Q: The target is the ferrous iron transporter FeoA-like domain-containing protein: MKTLKATPCGQTVKVVKIENKGPIKRRIMDMGITKGVNIFVRKVAPLGDPIEVTVRGYELSLRKADAESIIVE

The starting nanobody is: QVQLQESGGGLEQAGDSLRLSCAASGLTSSLKVAGWFRQAPGKEREFVAYILITGPFTYYTNSVKGRFTISRDNAKNTVYLQMNSLKPEDTAVYYCARGRRLSLYPYDDPEAYWGQGTQVTVSS

Modelled complex:
């Protein structure tokens, strides 16, 4: 299973599912990260946090822990 | 060098409306995201609403959906928060913020700019 956390910068991946439940999952989805959405990984900081992505035409910053819950293909 | 100034706060009764303004000055061209946050005494600052300076994206915390509307006037470099159907739990100091990008944890962003805040008090 491949996660957004493990995705190298410069790659585009598609969201399969979000494995977390509760408030964090809701926040991720409310910010536009839902099944079938493409995510381009723009930057990954040297320590892996934060991760900057492009989703639905806008830039979003997330933490490594949140990206670990986002399953991609 | 960027400065944000909130205005429009005050004392309202439950059910009333209030409009907050956030005027930005300085070099803001790279600050493509604006938002409103609020902090009640003794509580953490919480997210209220986001808007992109360009494009149609807006996003609200659940407790204000349907009641609050964020908007912008790019000619005046000003962002607004229209607060309808006010409740006592909306009582807080409201801060506007500008940043380069959206974030799930926006008050942790060291690149964000914040205003000094405006008090909104809603009595029953």
């Amino acid at each position: 299973m491949k996660t957004l956390k493990a995705t190298p910068c410069g790659q585009t991946v598609k969201v399969v599912k979000i494995e977390n439940k509760g408030p964090i999952k809701r926040r991720i989805m409310d910010m536009g990260i839902t099944k079938g959405v493409n995510i381009f990984v723009r930057k990954v900081a040297p320590l892996g946090d934060p991760i900057e992505v492009t989703v639905r035409g806008y830039e979003l910053s997330l933490r490594k822990a949140d990206a670990e819950s986002i399953i991609v293909e | 060098q960027v400065q944000l100034q909130e205005s429009g706060g005050g004392l309202e009764q439950a059910g009333d409306s209030l409009r907050l303004s956030c005027a930005a000055s300085g070099l803001t061209s790279s600050l493509k995201v604006a938002g409103w946050f609020r902090q009640a005494p003794g509580k953490e600052r919480e997210f209220v609403a986001y808007i992109l300076i360009t494009g149609p994206f807006t996003y609200y915390t659940n407790s204000v959906k349907g009641r609050f509307t964020i908007s912008r006037d790019n000619a005046k470099n000003t962002v607004y928060l229209q607060m309808n159907s006010l409740k006592p739990e909306d009582t807080a100091v409201y801060y506007c913020a500008r940043g380069r990008r959206l974030s799930l944890y926006p008050y942790d962003d060291p690149e964000a700019y914040w205003g000094q805040g405006t008090q909104v008090t809603v009595s029953s």

A: Every structure and outcome here is computed, and none has been confirmed by experiment.

Q: Numbering sequentially along each chain, what do the binder edits F57->Q in CDR2 and L102->M in CDR3 do?

A: The starting design has no reliable placement on the target, so neither old residue has known contacts. The pair comes out about level in the prediction, still unplaced, and the start remains the incumbent.

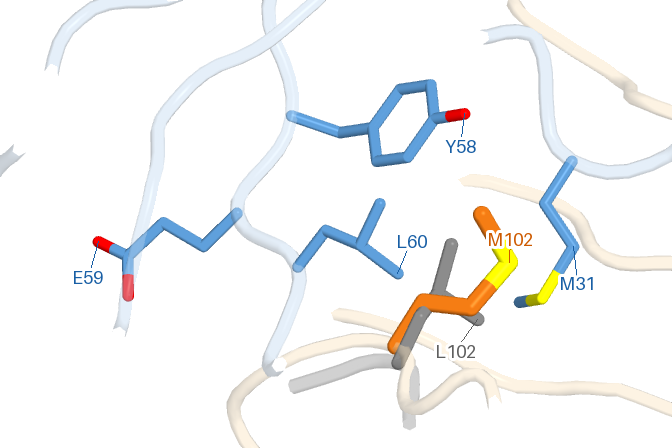
L102->M near target M31, Y58, E59 and L60, with the old side chain gray, the new one orange and target residues blue. Each close-up shows one of several predicted models, with close polar atoms joined by dashes; the text goes by what most predictions agree on, which may be fewer bonds.

Q: What about L102->W alone?

A: This is expected to be a weaker binder. The bulky indole brings no dependable contacts.

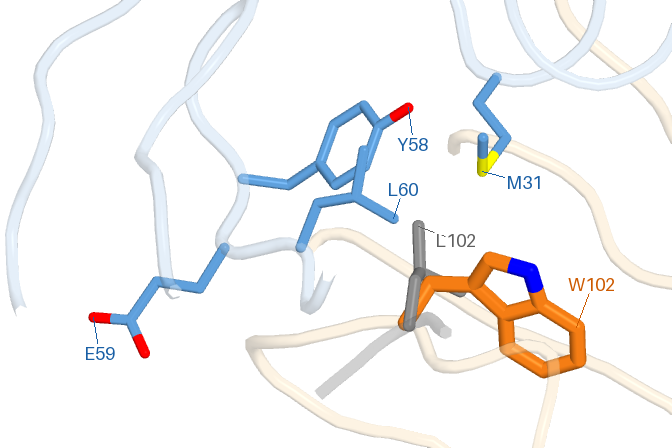
L102->W with target M31, Y58, E59 and L60.

Q: And L102->F together with its neighbor, S103->G?

A: S103 has no known partner either. The design falls behind in the prediction and stays unplaced. Either the ring or glycine's flexibility could be responsible.

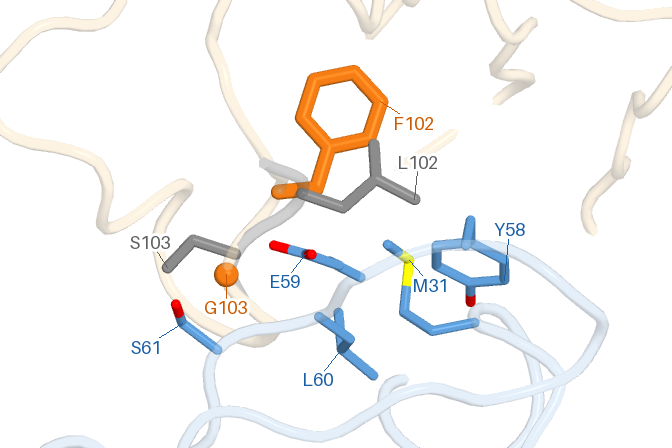
L102->F and S103->G with target M31, Y58, E59, L60 and S61.

Q: How does L102->Y fare?

A: A weaker binder is expected, again without a settled pose. Every aromatic tried here has trailed, which suggests that rings suit the position poorly.

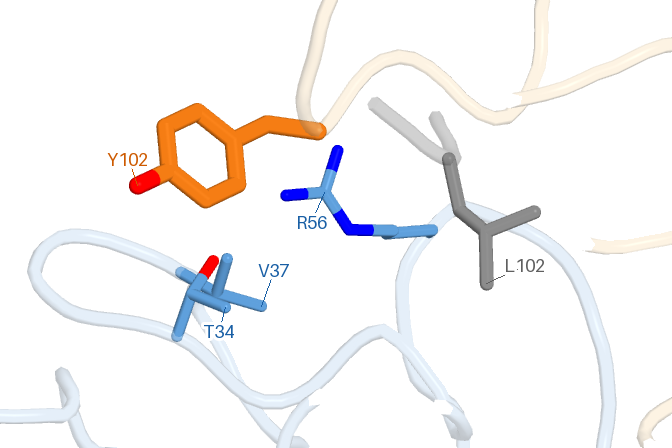
L102->Y with target T34, V37 and R56, the old binder overlaid on the new pose.

Q: What does L52->F do in CDR2?

A: L52 has no assignable contacts, and the prediction hardly moves. The larger hydrophobic side chain leaves the placement uncertain, and the edit is not kept.

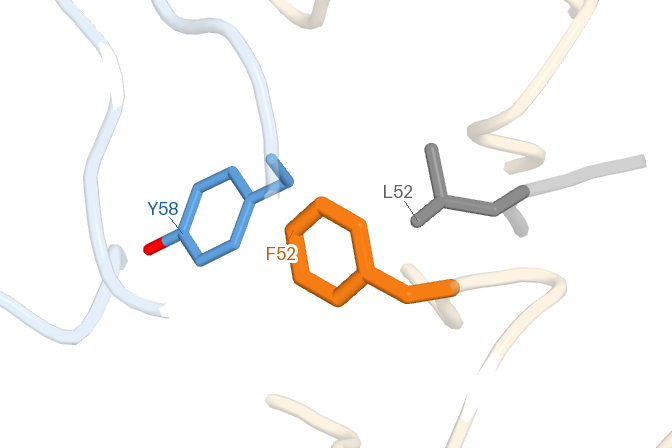
L52->F beside target Y58.

Q: And R101->H in CDR3?

A: With no known partner for the arginine, the swap comes out roughly even in the prediction. It removes most of the positive charge, but an unplaced binder says little about whether that charge matters.

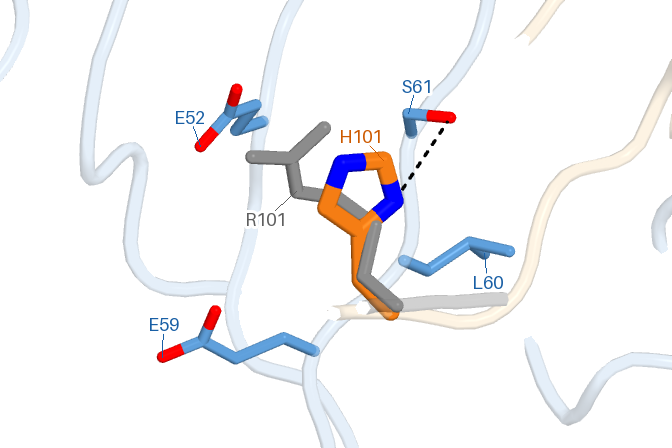
R101->H with target E52, E59, L60 and S61.

Q: What happens with L102->Q?

A: It comes out behind in the prediction, with no trustworthy pose. Glutamine is close to leucine in size but polar, so the position may prefer a nonpolar, nonaromatic side chain.

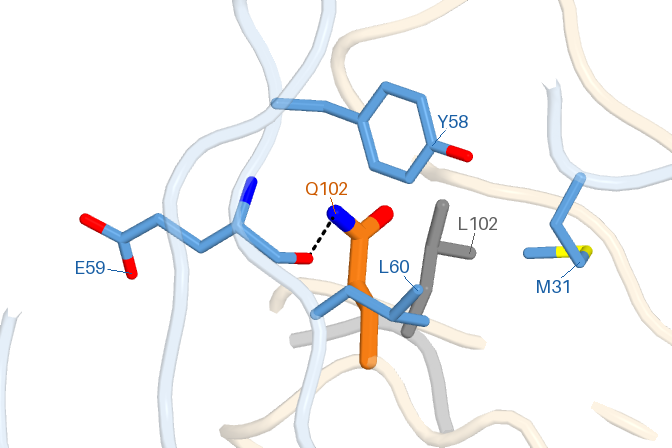
L102->Q with target M31, Y58, E59 and L60.

Q: Further along CDR3, what about Y105->E with D108->E?

A: Neither old residue has established contacts, and the pair is expected to be a weaker binder. One edit trades a ring for a charge and the other lengthens an acid. The binder remains unplaced, and their effects cannot be separated.

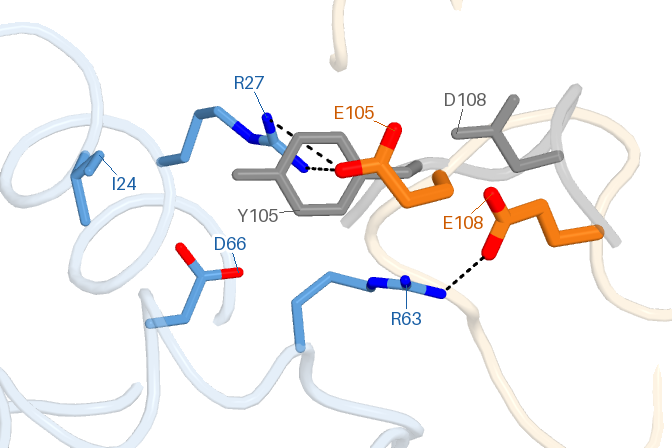
Y105->E and D108->E with target I24, R27, R63 and D66.

Q: And the uncharged Y105->Q by itself?

A: The prediction puts it behind. No contacts explain this, though losing the broad aromatic surface may be the cost.

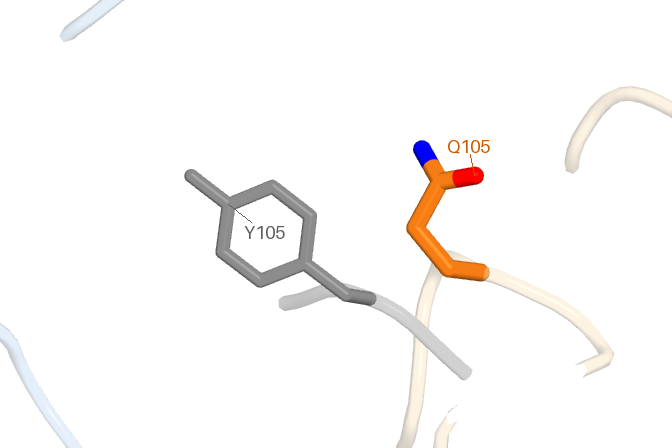
Y105->Q, the old binder overlaid on the new pose, with no target residue near enough to draw.

Q: What does Y50->F do in CDR2?

A: Y50 has no known contacts, and removing its hydroxyl leaves the predicted binding much the same. The pose is still uncertain, and the incumbent stays.

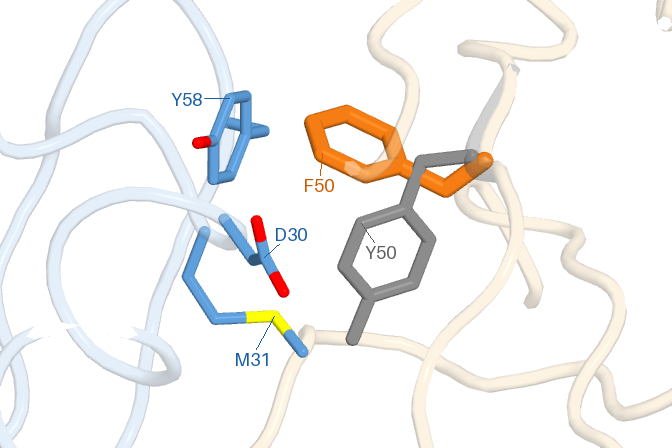
Y50->F with target D30, M31 and Y58, the old binder overlaid on the new pose.

Q: How does L52->F combine with Y105->D?

A: They are expected to make a weaker binder, still unplaced. Since L52->F alone changed little, the aspartate is the likelier cause.

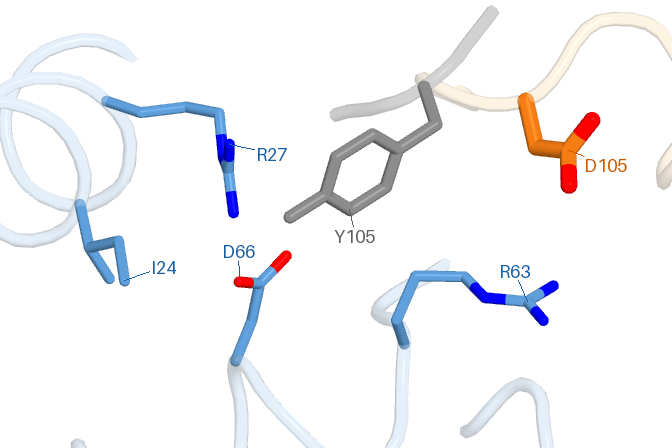
Y105->D with target I24, R27, R63 and D66.

Q: And Y105->T?

A: Threonine lands behind in the prediction, without reliable contacts. It keeps a hydroxyl but lacks the ring and reach of tyrosine, as perhaps matters here: every smaller polar or acidic replacement has trailed.

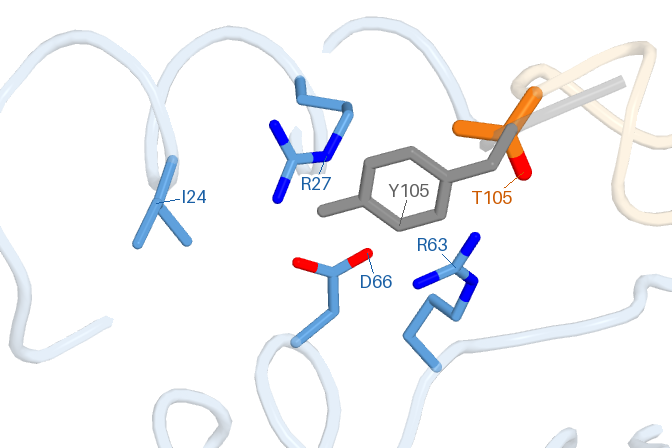
Y105->T with target I24, R27, R63 and D66.

Q: What about I53->W in CDR2 with G99->Q in CDR3?

A: Neither old residue has an identifiable partner. This design is expected to be a much stronger binder and becomes the incumbent, carrying both edits forward. It now has a well-defined pose, yet neither W53 nor Q99 touches the target consistently, so their contacts do not explain the gain. They may shape the loops, with tryptophan adding bulk and glutamine restricting a flexible backbone, but neither can be credited alone.

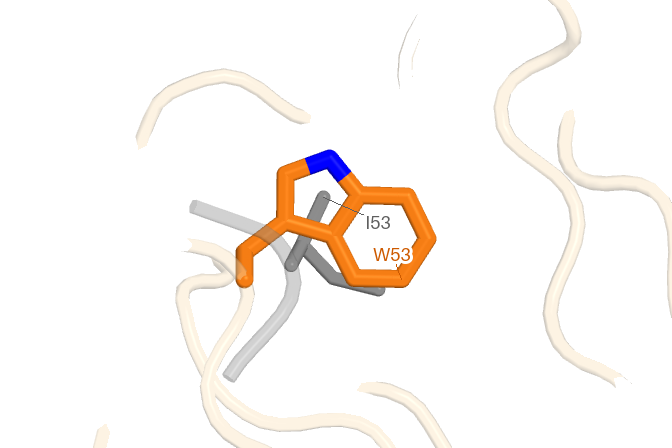
I53->W, with no target residue near enough to draw.

Q: On that incumbent, what does L52->I do?

A: Binder L52 rests against target Y58. The edit comes out far behind in the prediction, and the defined pose is lost. Isoleucine branches closer to the backbone, which may spoil the fit against the ring or disturb CDR2. The earlier, neutral L52->F was made on an unplaced binder, so it is a poor comparison.

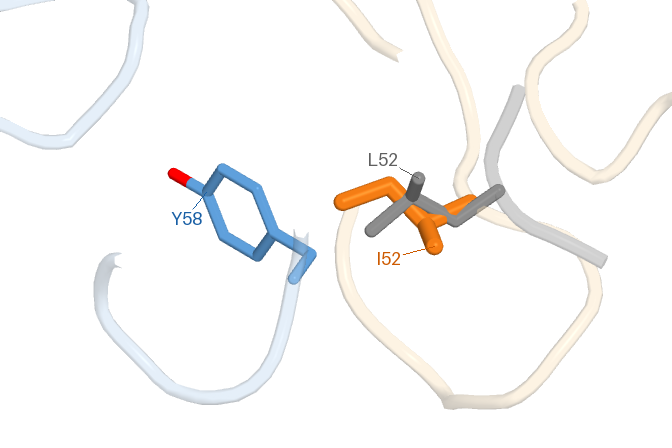
L52->I beside target Y58.

Q: And S103->G with L104->Y?

A: Binder S103 hydrogen-bonds to target S61. Binder L104 nestles among target R27, I28, M31, L60 and L62, and its backbone hydrogen-bonds to R27 and to the backbone of S61. A much weaker binder is expected, and the placement becomes uncertain again. Tyrosine may be too large and polar for that mostly hydrophobic pocket, or glycine may loosen the loop. The step cannot distinguish these.

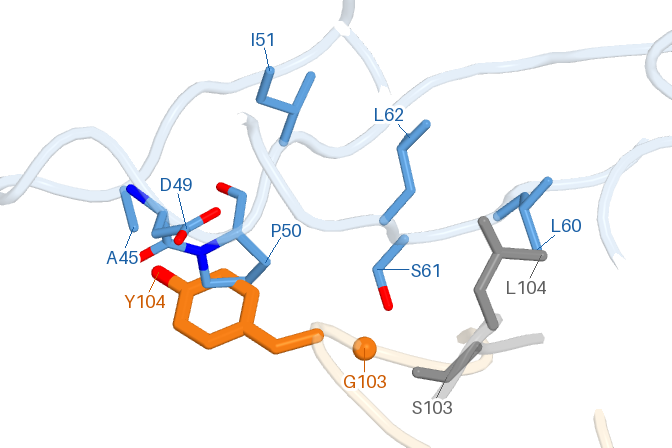
L104->Y and S103->G with target A45, D49, P50, I51, L60, S61 and L62, the variant overlaid on the earlier pose.

Q: What about S103->Y?

A: This replaces the serine that hydrogen-bonds to target S61. It comes out far ahead in the prediction and becomes the incumbent. Y103 lies against S61 instead, so the serine's bond appears dispensable.

Contacts shift elsewhere too. Binder Y59 gains target R27, while binder L104 gains target I24 and D66 and gives up M31 and L60. Binder R100 is no longer close to the like-charged target R42. The gain plausibly reflects both the ring's broader surface and a reseating that eases this repulsion.

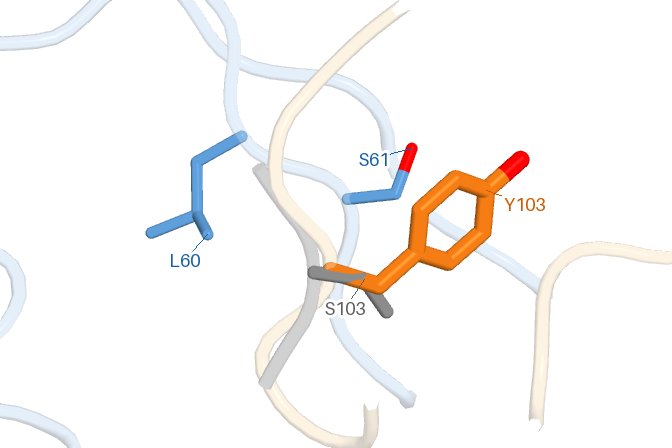
S103->Y with target L60 and S61.

Q: Which design is best overall?

A: The one carrying I53->W, G99->Q and S103->Y, which has a confidently modelled interface and is expected to be a far stronger binder than the start: QVQLQESGGGLEQAGDSLRLSCAASGLTSSLKVAGWFRQAPGKEREFVAYILWTGPFTYYTNSVKGRFTISRDNAKNTVYLQMNSLKPEDTAVYYCARQRRLYLYPYDDPEAYWGQGTQVTVSS

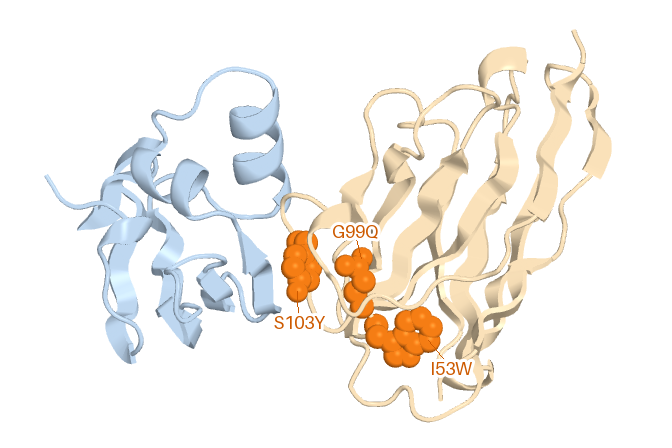
The final complex, target pale blue and binder pale orange, with side chains that differ from the start as orange spheres.

Q: What does this target want from a binder?

A: The predictions favor a CDR3 that pairs with the target's strand, through backbone hydrogen bonds from binder L102 to target E59 and S61 and from binder L104 to S61. Both leucines also supply nonpolar packing, L102 against target M31, Y58 and L60, and L104 against I24, R27, I28, L62 and D66. Tyrosines suit binder positions 103 and 105: the first covers target S61, and the second meets I24 and R63 and hydrogen-bonds to D66.

Complementary charges flank this stretch. Binder R101 forms salt bridges with target E52 and E59, and binder D108 with target R63, although no step isolates their value in the settled pose. Around CDR2, binder Y50, L52, F57 and Y59 together cover the target patch of R27, D30, M31 and Y58. W53 and Q99 are best kept as a pair, probably for indirect support.

The predictions disfavor isoleucine at binder position 52 and glycine at 103 combined with tyrosine at 104. On the less certain evidence of unplaced designs, they also disfavor aromatics or glutamine at 102, and smaller polar or acidic residues at 105.